# Side-chain edits in a nanobody directed at a molybdopterin synthase subunit

The target is the molybdopterin synthase sulfur carrier subunit from Cyanophyceae: MSAPLQITIKLFAIYQETYGTEVLHWQVAPGSTVMDVFQRILSEHPSLAEWQAVTRFGVNLEFVSPETVLQEGDEVVLIPPVSGG

The starting binder is a 112-residue nanobody (VHH): EVQLVESGGGLVQAGGSLRLSCVASGITISDNIMAWYRQPPGNERDWVATIVLKMTLYADSVKGRFTVSRDNAKNTLYLQMNSLEPEDTATYYCWDDDHKIWGQGTLVTVSS

Here is the predicted structure of the unmutated complex.
Amino acid sequence: MSAPLQITIKLFAIYQETYGTEVLHWQVAPGSTVMDVFQRILSEHPSLAEWQAVTRFGVNLEFVSPETVLQEGDEVVLIPPVSGG
Amino acid sequence: EVQLVESGGGLVQAGGSLRLSCVASGITISDNIMAWYRQPPGNERDWVATIVLKMTLYADSVKGRFTVSRDNAKNTLYLQMNSLEPEDTATYYCWDDDHKIWGQGTLVTVSS
């Protein structure tokens, strides 16, 4: 069994408000993608599903596609649209 | 007291450039989601650009012409506006999404 990957998820806006924290420290299976991370977030907080189509994803400060495969130590960022008031 | 104060607006001819500043006081903005909005005369406030960490997003109408940046040492957000067009005329507002506050706005007028 391969060791799980350690990743960091930085939370902003609705994601930060929903989780009540600025950061999550997760373990994920090797081969996990950004979309797998997002799907776990949705399973924990289904109300966030409405934000899926408009959320942008970053890994290590670069915009990425949801199919991006994660590596040990990756920092994932979920960027929802800002609401402006 | 927490404030965002925009400056750098003014009258400029089409094709010209301006740099807007948004100075934050009472808060540190270095890791916040920050954005620029603009309100053309008689119209609604429209999203222009967002910065989160070092990642940036732009409205299609300004992409390639405007650049948002942040100087953490000065606690200041910038909007560099190049190749200005008359339709860029608006009051420009700074928005801190973490604290849910607006600046007071700075007027940009682009003449043909």

On the target, the site includes the hydrophobic residues F12, L61, F63 and I79, a polar group of Q16, E17 and E22, and the C-terminal tail, P80 to G85. Numbering is sequential along each chain rather than by antibody convention, and residues belong to the binder unless assigned to the target. Every binding verdict comes from a predicted interface: structures and outcomes alike are computed, not measured. Each trial is compared with the reference, the best design so far, initially the starting binder.

## 1. T50V

Predicted affinity following T50V turns out far lower. T50, in CDR2, only grazes target V82, yet the variant has no reliable pose. Valine is similar in size, so the lost hydroxyl may matter, although the contacts do not show how.

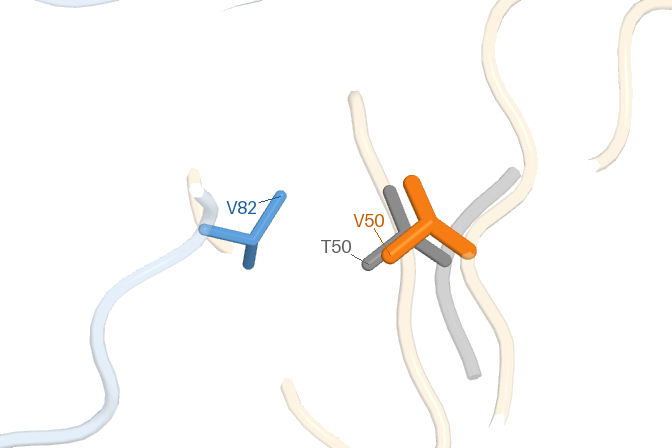
T50V near target V82, with the old side chain gray, the new one orange and the target blue. Each close-up shows one of several predicted models, with close polar atoms joined by dashes; a bond that most other predictions lack is treated as absent in the text.

## 2. K100H

The computed verdict on K100H is roughly neutral for binding. K100, in CDR3, forms a salt bridge with target E17, whereas histidine merely brushes target S83. Framework Y37 also loses its hydrogen bond to the backbone of target V82. Neither interaction appears essential, but the reference is retained.

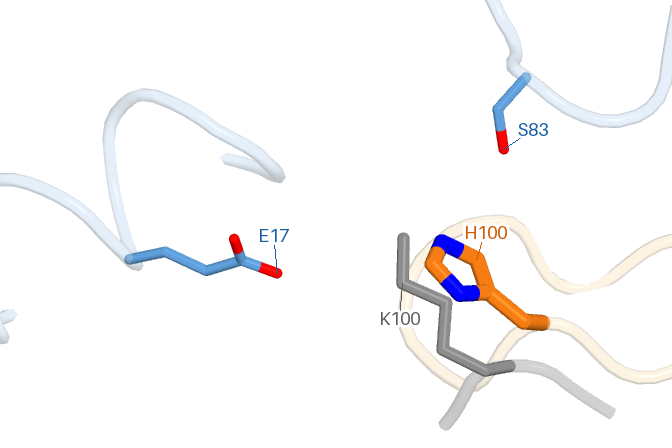
K100H with target E17 and S83.

## 3. L57V

The L57V edit seems to hurt predicted binding. L57, in CDR2, rests against target F63; valine keeps that contact and adds target R56. The contacts alone do not explain the decline, though the longer leucine may fit the aromatic ring better.

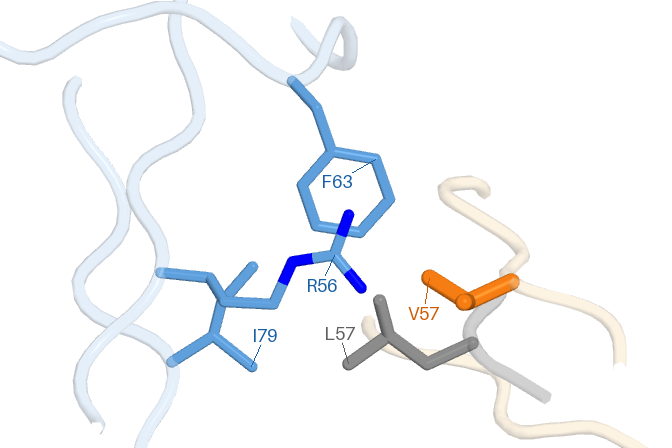
L57V with target R56, F63 and I79.

## 4. L57R

The main point about L57R is that it greatly weakens the modelled interaction. Leucine's packing against target F63 gives way to a complex that cannot be placed with confidence. A positive charge plausibly suits neither that ring nor nearby target R56.

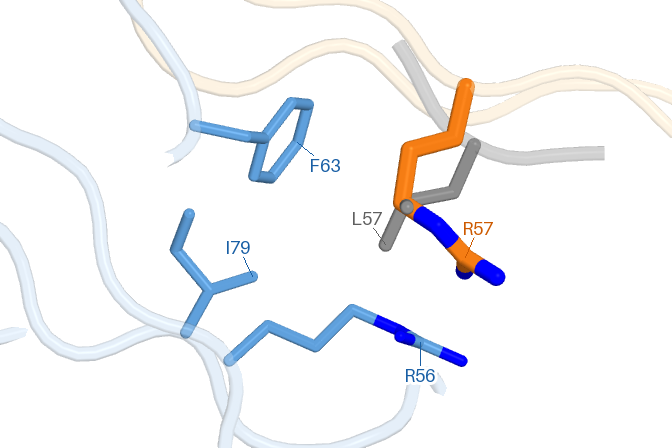
L57R with target R56, F63 and I79.

## 5. L53G

In the L53G variant, predicted binding is far weaker than in the reference. L53, in CDR2, lies against target F12 and L61. Glycine removes the side chain and loosens the backbone, either of which could explain why no dependable pose emerges.

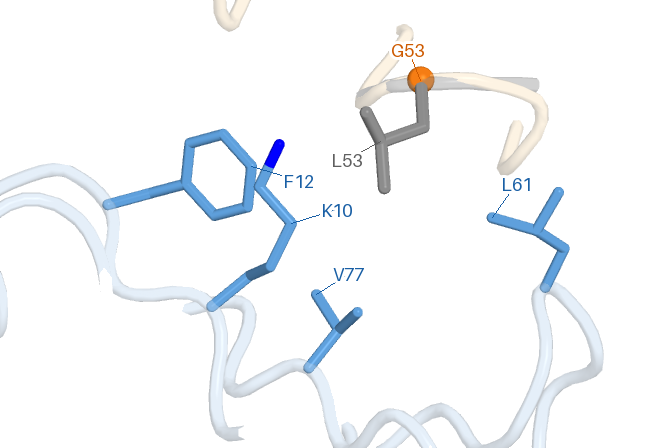
L53G laid onto the earlier design's pose, with target K10, F12, L61 and V77.

## 6. D31T and L53A

Computed affinity following D31T and L53A turns out far lower, and the pose is uncertain. D31, in CDR1, only skims target F12, whereas L53 packs against target F12 and L61. Shortening the leucine is the likelier cause, given L53G, but neither edit is tested alone.

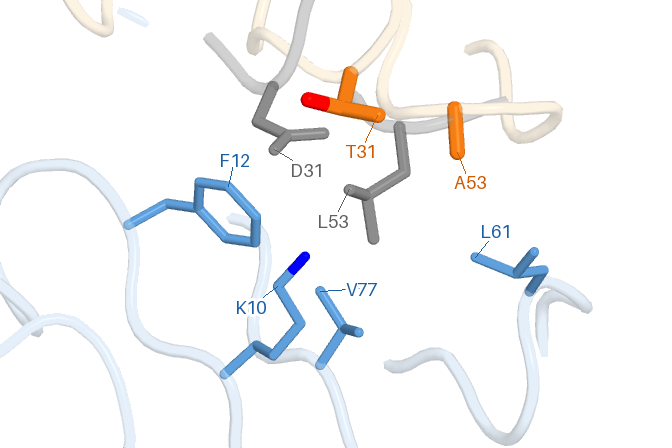
L53A and D31T with target K10, F12, L61 and V77.

## 7. V52P

For V52P, the predicted verdict is strongly destabilizing for binding. V52, in CDR2, contacts target F12 and I79, and the variant yields no trustworthy arrangement. Proline restricts the backbone and lacks an amide hydrogen, so it may distort the loop facing this hydrophobic surface.

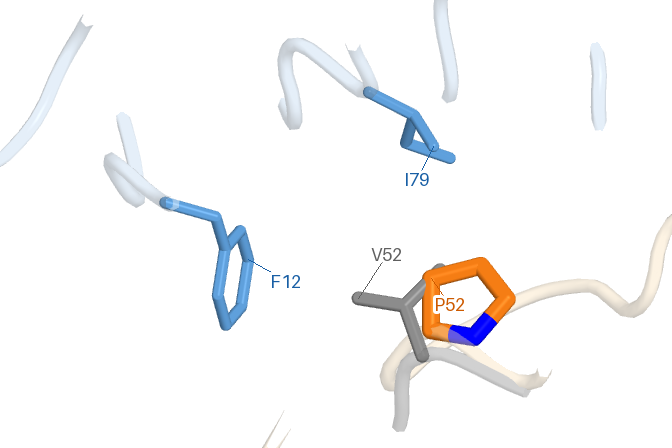
V52P laid onto the earlier design's pose, with target F12 and I79.

## 8. T56S

The T56S edit seems to do little to predicted binding. Both threonine and serine at this CDR2 position scarcely reach target F63, suggesting that the methyl group contributes little. Elsewhere, M55 exchanges target G58 for target V77, and W95 gains target S83. The reference stands.

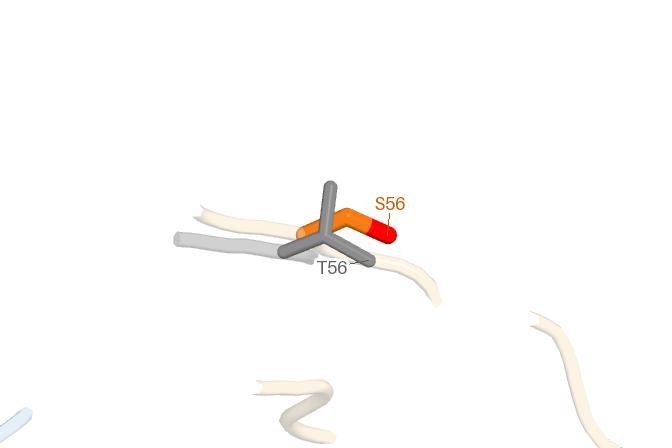
T56S, with no target residue close enough to be drawn.

## 9. I33V

The finding for I33V is that it leaves the modelled interaction about as strong as before. In CDR1, valine preserves isoleucine's contact with target F12 and adds target V82. However, Y37 loses its packing against target G84, V52 loses target I79, and D97 approaches the like-charged target E17. These shifts may cancel, and the edit is not kept.

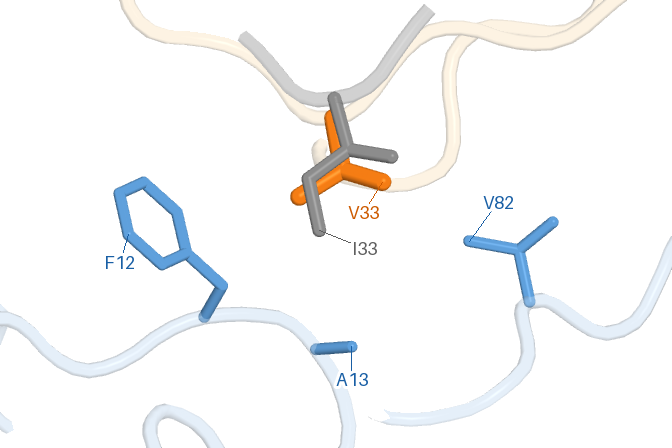
I33V with target F12, A13 and V82.

## 10. V52W and L53V

In the variant carrying V52W and L53V, binding is expected to be far weaker than in the reference. The original CDR2 pair covers target F12, L61 and I79; the new pair has no convincing pose. Tryptophan may crowd the surface, or valine may fall short of it, but their effects cannot be separated.

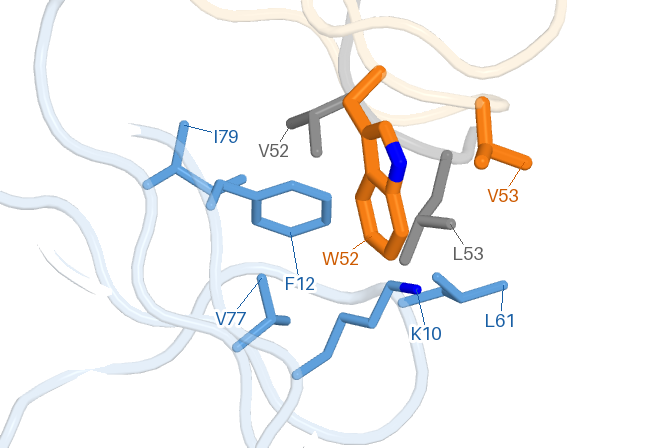
V52W and L53V with target F12, L61, I79 and their neighbours.

## 11. D98Y

Predicted affinity following D98Y turns out higher. At this CDR3 position, both residues make only glancing contact with target Q16, while W95 gains packing against target S83. The direct contacts explain little, but removing a negative charge may help near a surface bearing target E17 and E22. This variant becomes the reference.

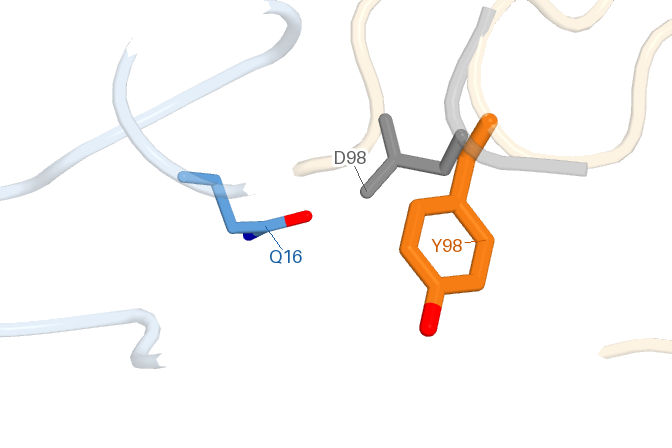
D98Y with target Q16.

## 12. T56V and D97E

The computed verdict on T56V with D97E is stabilizing for binding. Position 56, in CDR2, remains at the fringe of target F63. In CDR3, E97 keeps aspartate's contact with target V82 and now packs against target S83, hydrogen bonding to its backbone and side chain. A35 and Y37 gain packing against target V82, while W95 loses target S83.

Glutamate's extra reach is a plausible explanation, although the trial does not isolate it. Both edits join D98Y in the reference.

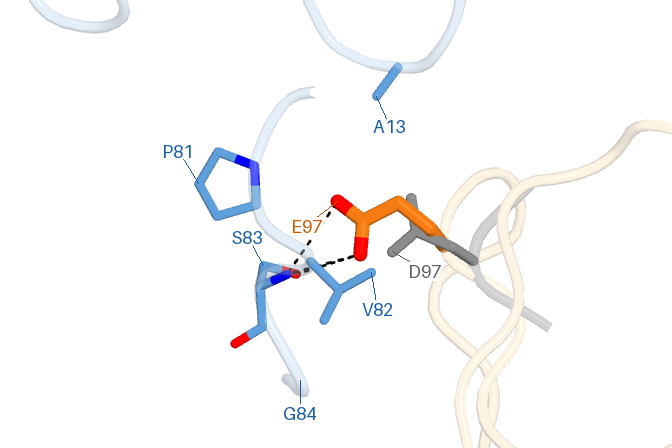
D97E with target A13, P81, V82, S83 and G84.

## 13. I33M

The I33M edit seems to help predicted binding. In the current reference, I33 of CDR1 meets target F12 and P80; methionine keeps both and adds target V82. W95 also gains target V82, although E97 now lies near the like charge of target E17.

Valine also reached target V82, without benefit in the earlier background, so the advantage may lie in how a flexible, unbranched chain fits between target F12 and the tail. I33M is carried forward.

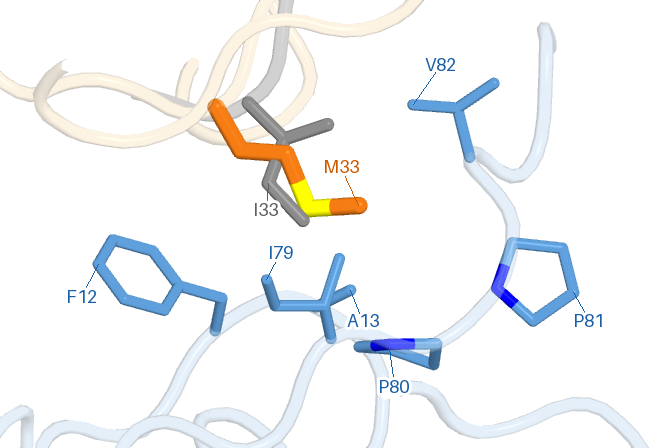
I33M with target F12, P80, V82 and their neighbours.

## 14. M33W

The main point about M33W is that it sharply weakens the predicted interaction. Tryptophan retains target F12 and V82, loses target P80, and adds target A13, P81 and S83. Framework W47 gains contacts with the tail, including a hydrogen bond to the backbone of target P81, but A35 loses target V82 and Y37 loses target V82 and G84. The bulky ring probably displaces the tail, at a cost that the new contacts do not repay.

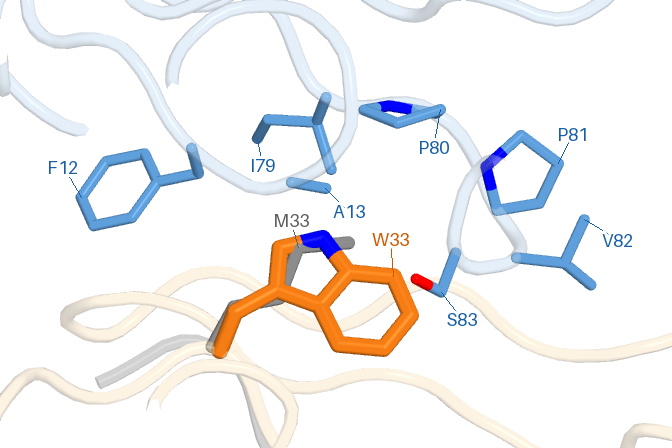
M33W with target F12, A13 and I79 through S83.

## 15. E97M

In the E97M variant, modelled binding is far weaker than in the reference. Glutamate in this CDR3 position packs against target A13, V82 and S83 and hydrogen bonds to the last; methionine retains only target A13. Y37 and W95 also lose target G84 and G85, respectively. A polar hold on the tail appears to outweigh any repulsion from target E17.

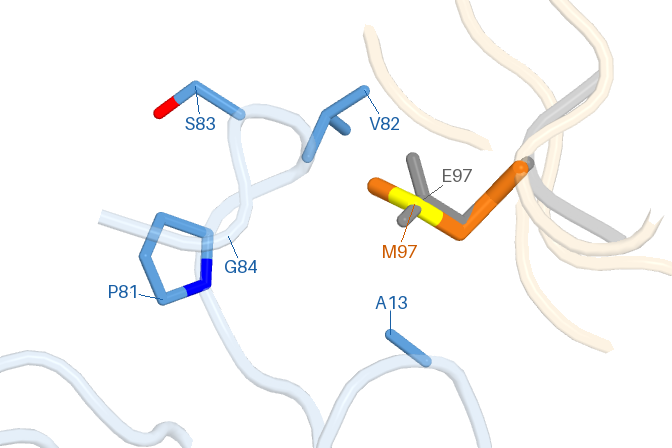
E97M with target A13, P81, V82, S83 and G84.

## 16. K100D

Computed affinity following K100D turns out lower. The CDR3 salt bridge to target E17 disappears, and aspartate finds no lasting partner. A35 loses target V82, W95 loses target G85, and M55 trades target G58 for target V77. Because histidine gave up the same bridge without evident cost, the added negative charge is the more likely problem.

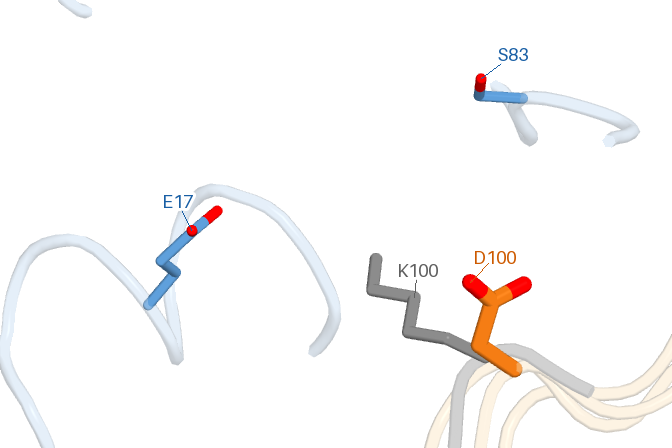
K100D with target E17 and S83.

## 17. W95K

For W95K, the predicted verdict is strongly destabilizing for binding. W95, in CDR3, supports target V82, G84 and G85, whereas lysine makes no persistent contact. W47 gains target V82, but A35 loses it, M55 loses target G58 and E97 loses target A13. The broad indole ring probably gives the tail's glycines a flat surface that lysine cannot supply.

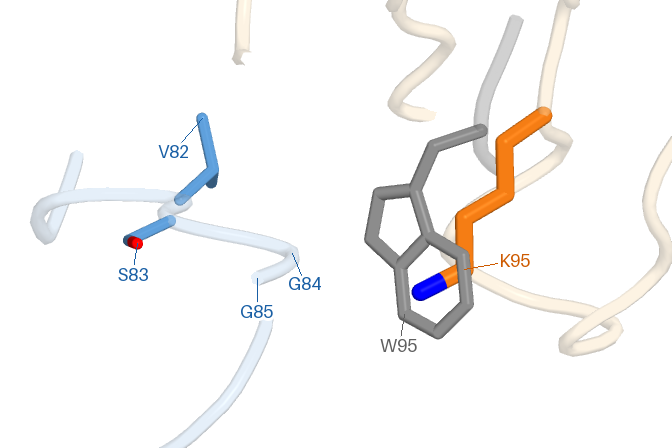
W95K with target V82, S83, G84 and G85.

## The resulting design and what the target favors

The best design is the reference established in trial 13, carrying I33M, T56V, D97E and D98Y: EVQLVESGGGLVQAGGSLRLSCVASGITISDNMMAWYRQPPGNERDWVATIVLKMVLYADSVKGRFTVSRDNAKNTLYLQMNSLEPEDTATYYCWDEYHKIWGQGTLVTVSS

It is predicted to bind far better than the starting nanobody, and its interface is modelled with confidence.

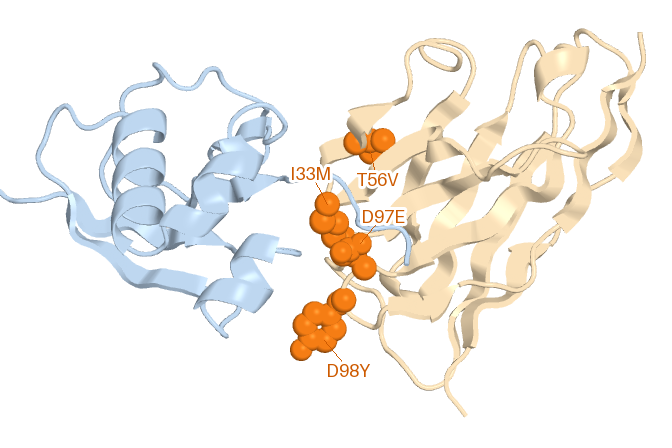
The final complex, with the target pale blue, the binder pale orange and side chains that differ from the start as orange spheres.

The predictions favor a close hydrophobic fit over target F12, L61, F63 and I79, supplied by V52, L53, M55 and L57 of CDR2. Valine at 52 and leucines at 53 and 57 fare better than every variant replacing them; the case for M55 rests on contacts alone. Position 56 appears more permissive.

Along the target's tail, the predictions favor a flexible hydrophobic residue at 33, a broad aromatic ring at 95, and a side chain at 97 that can reach and hydrogen bond to target S83. A35, Y37, T50 and W102 complete this surface. At the polar edge, they favor tyrosine at 98, which in the final model packs against target Q16 and hydrogen bonds to target E22, and lysine or histidine at 100.

The changes to avoid, on these predictions, are aspartate at 98 or 100, tryptophan at 33, proline at 52, valine at 50, shortened side chains at 53 or 57, loss of hydrogen bonding at 97, and positive charge in place of L57 or W95.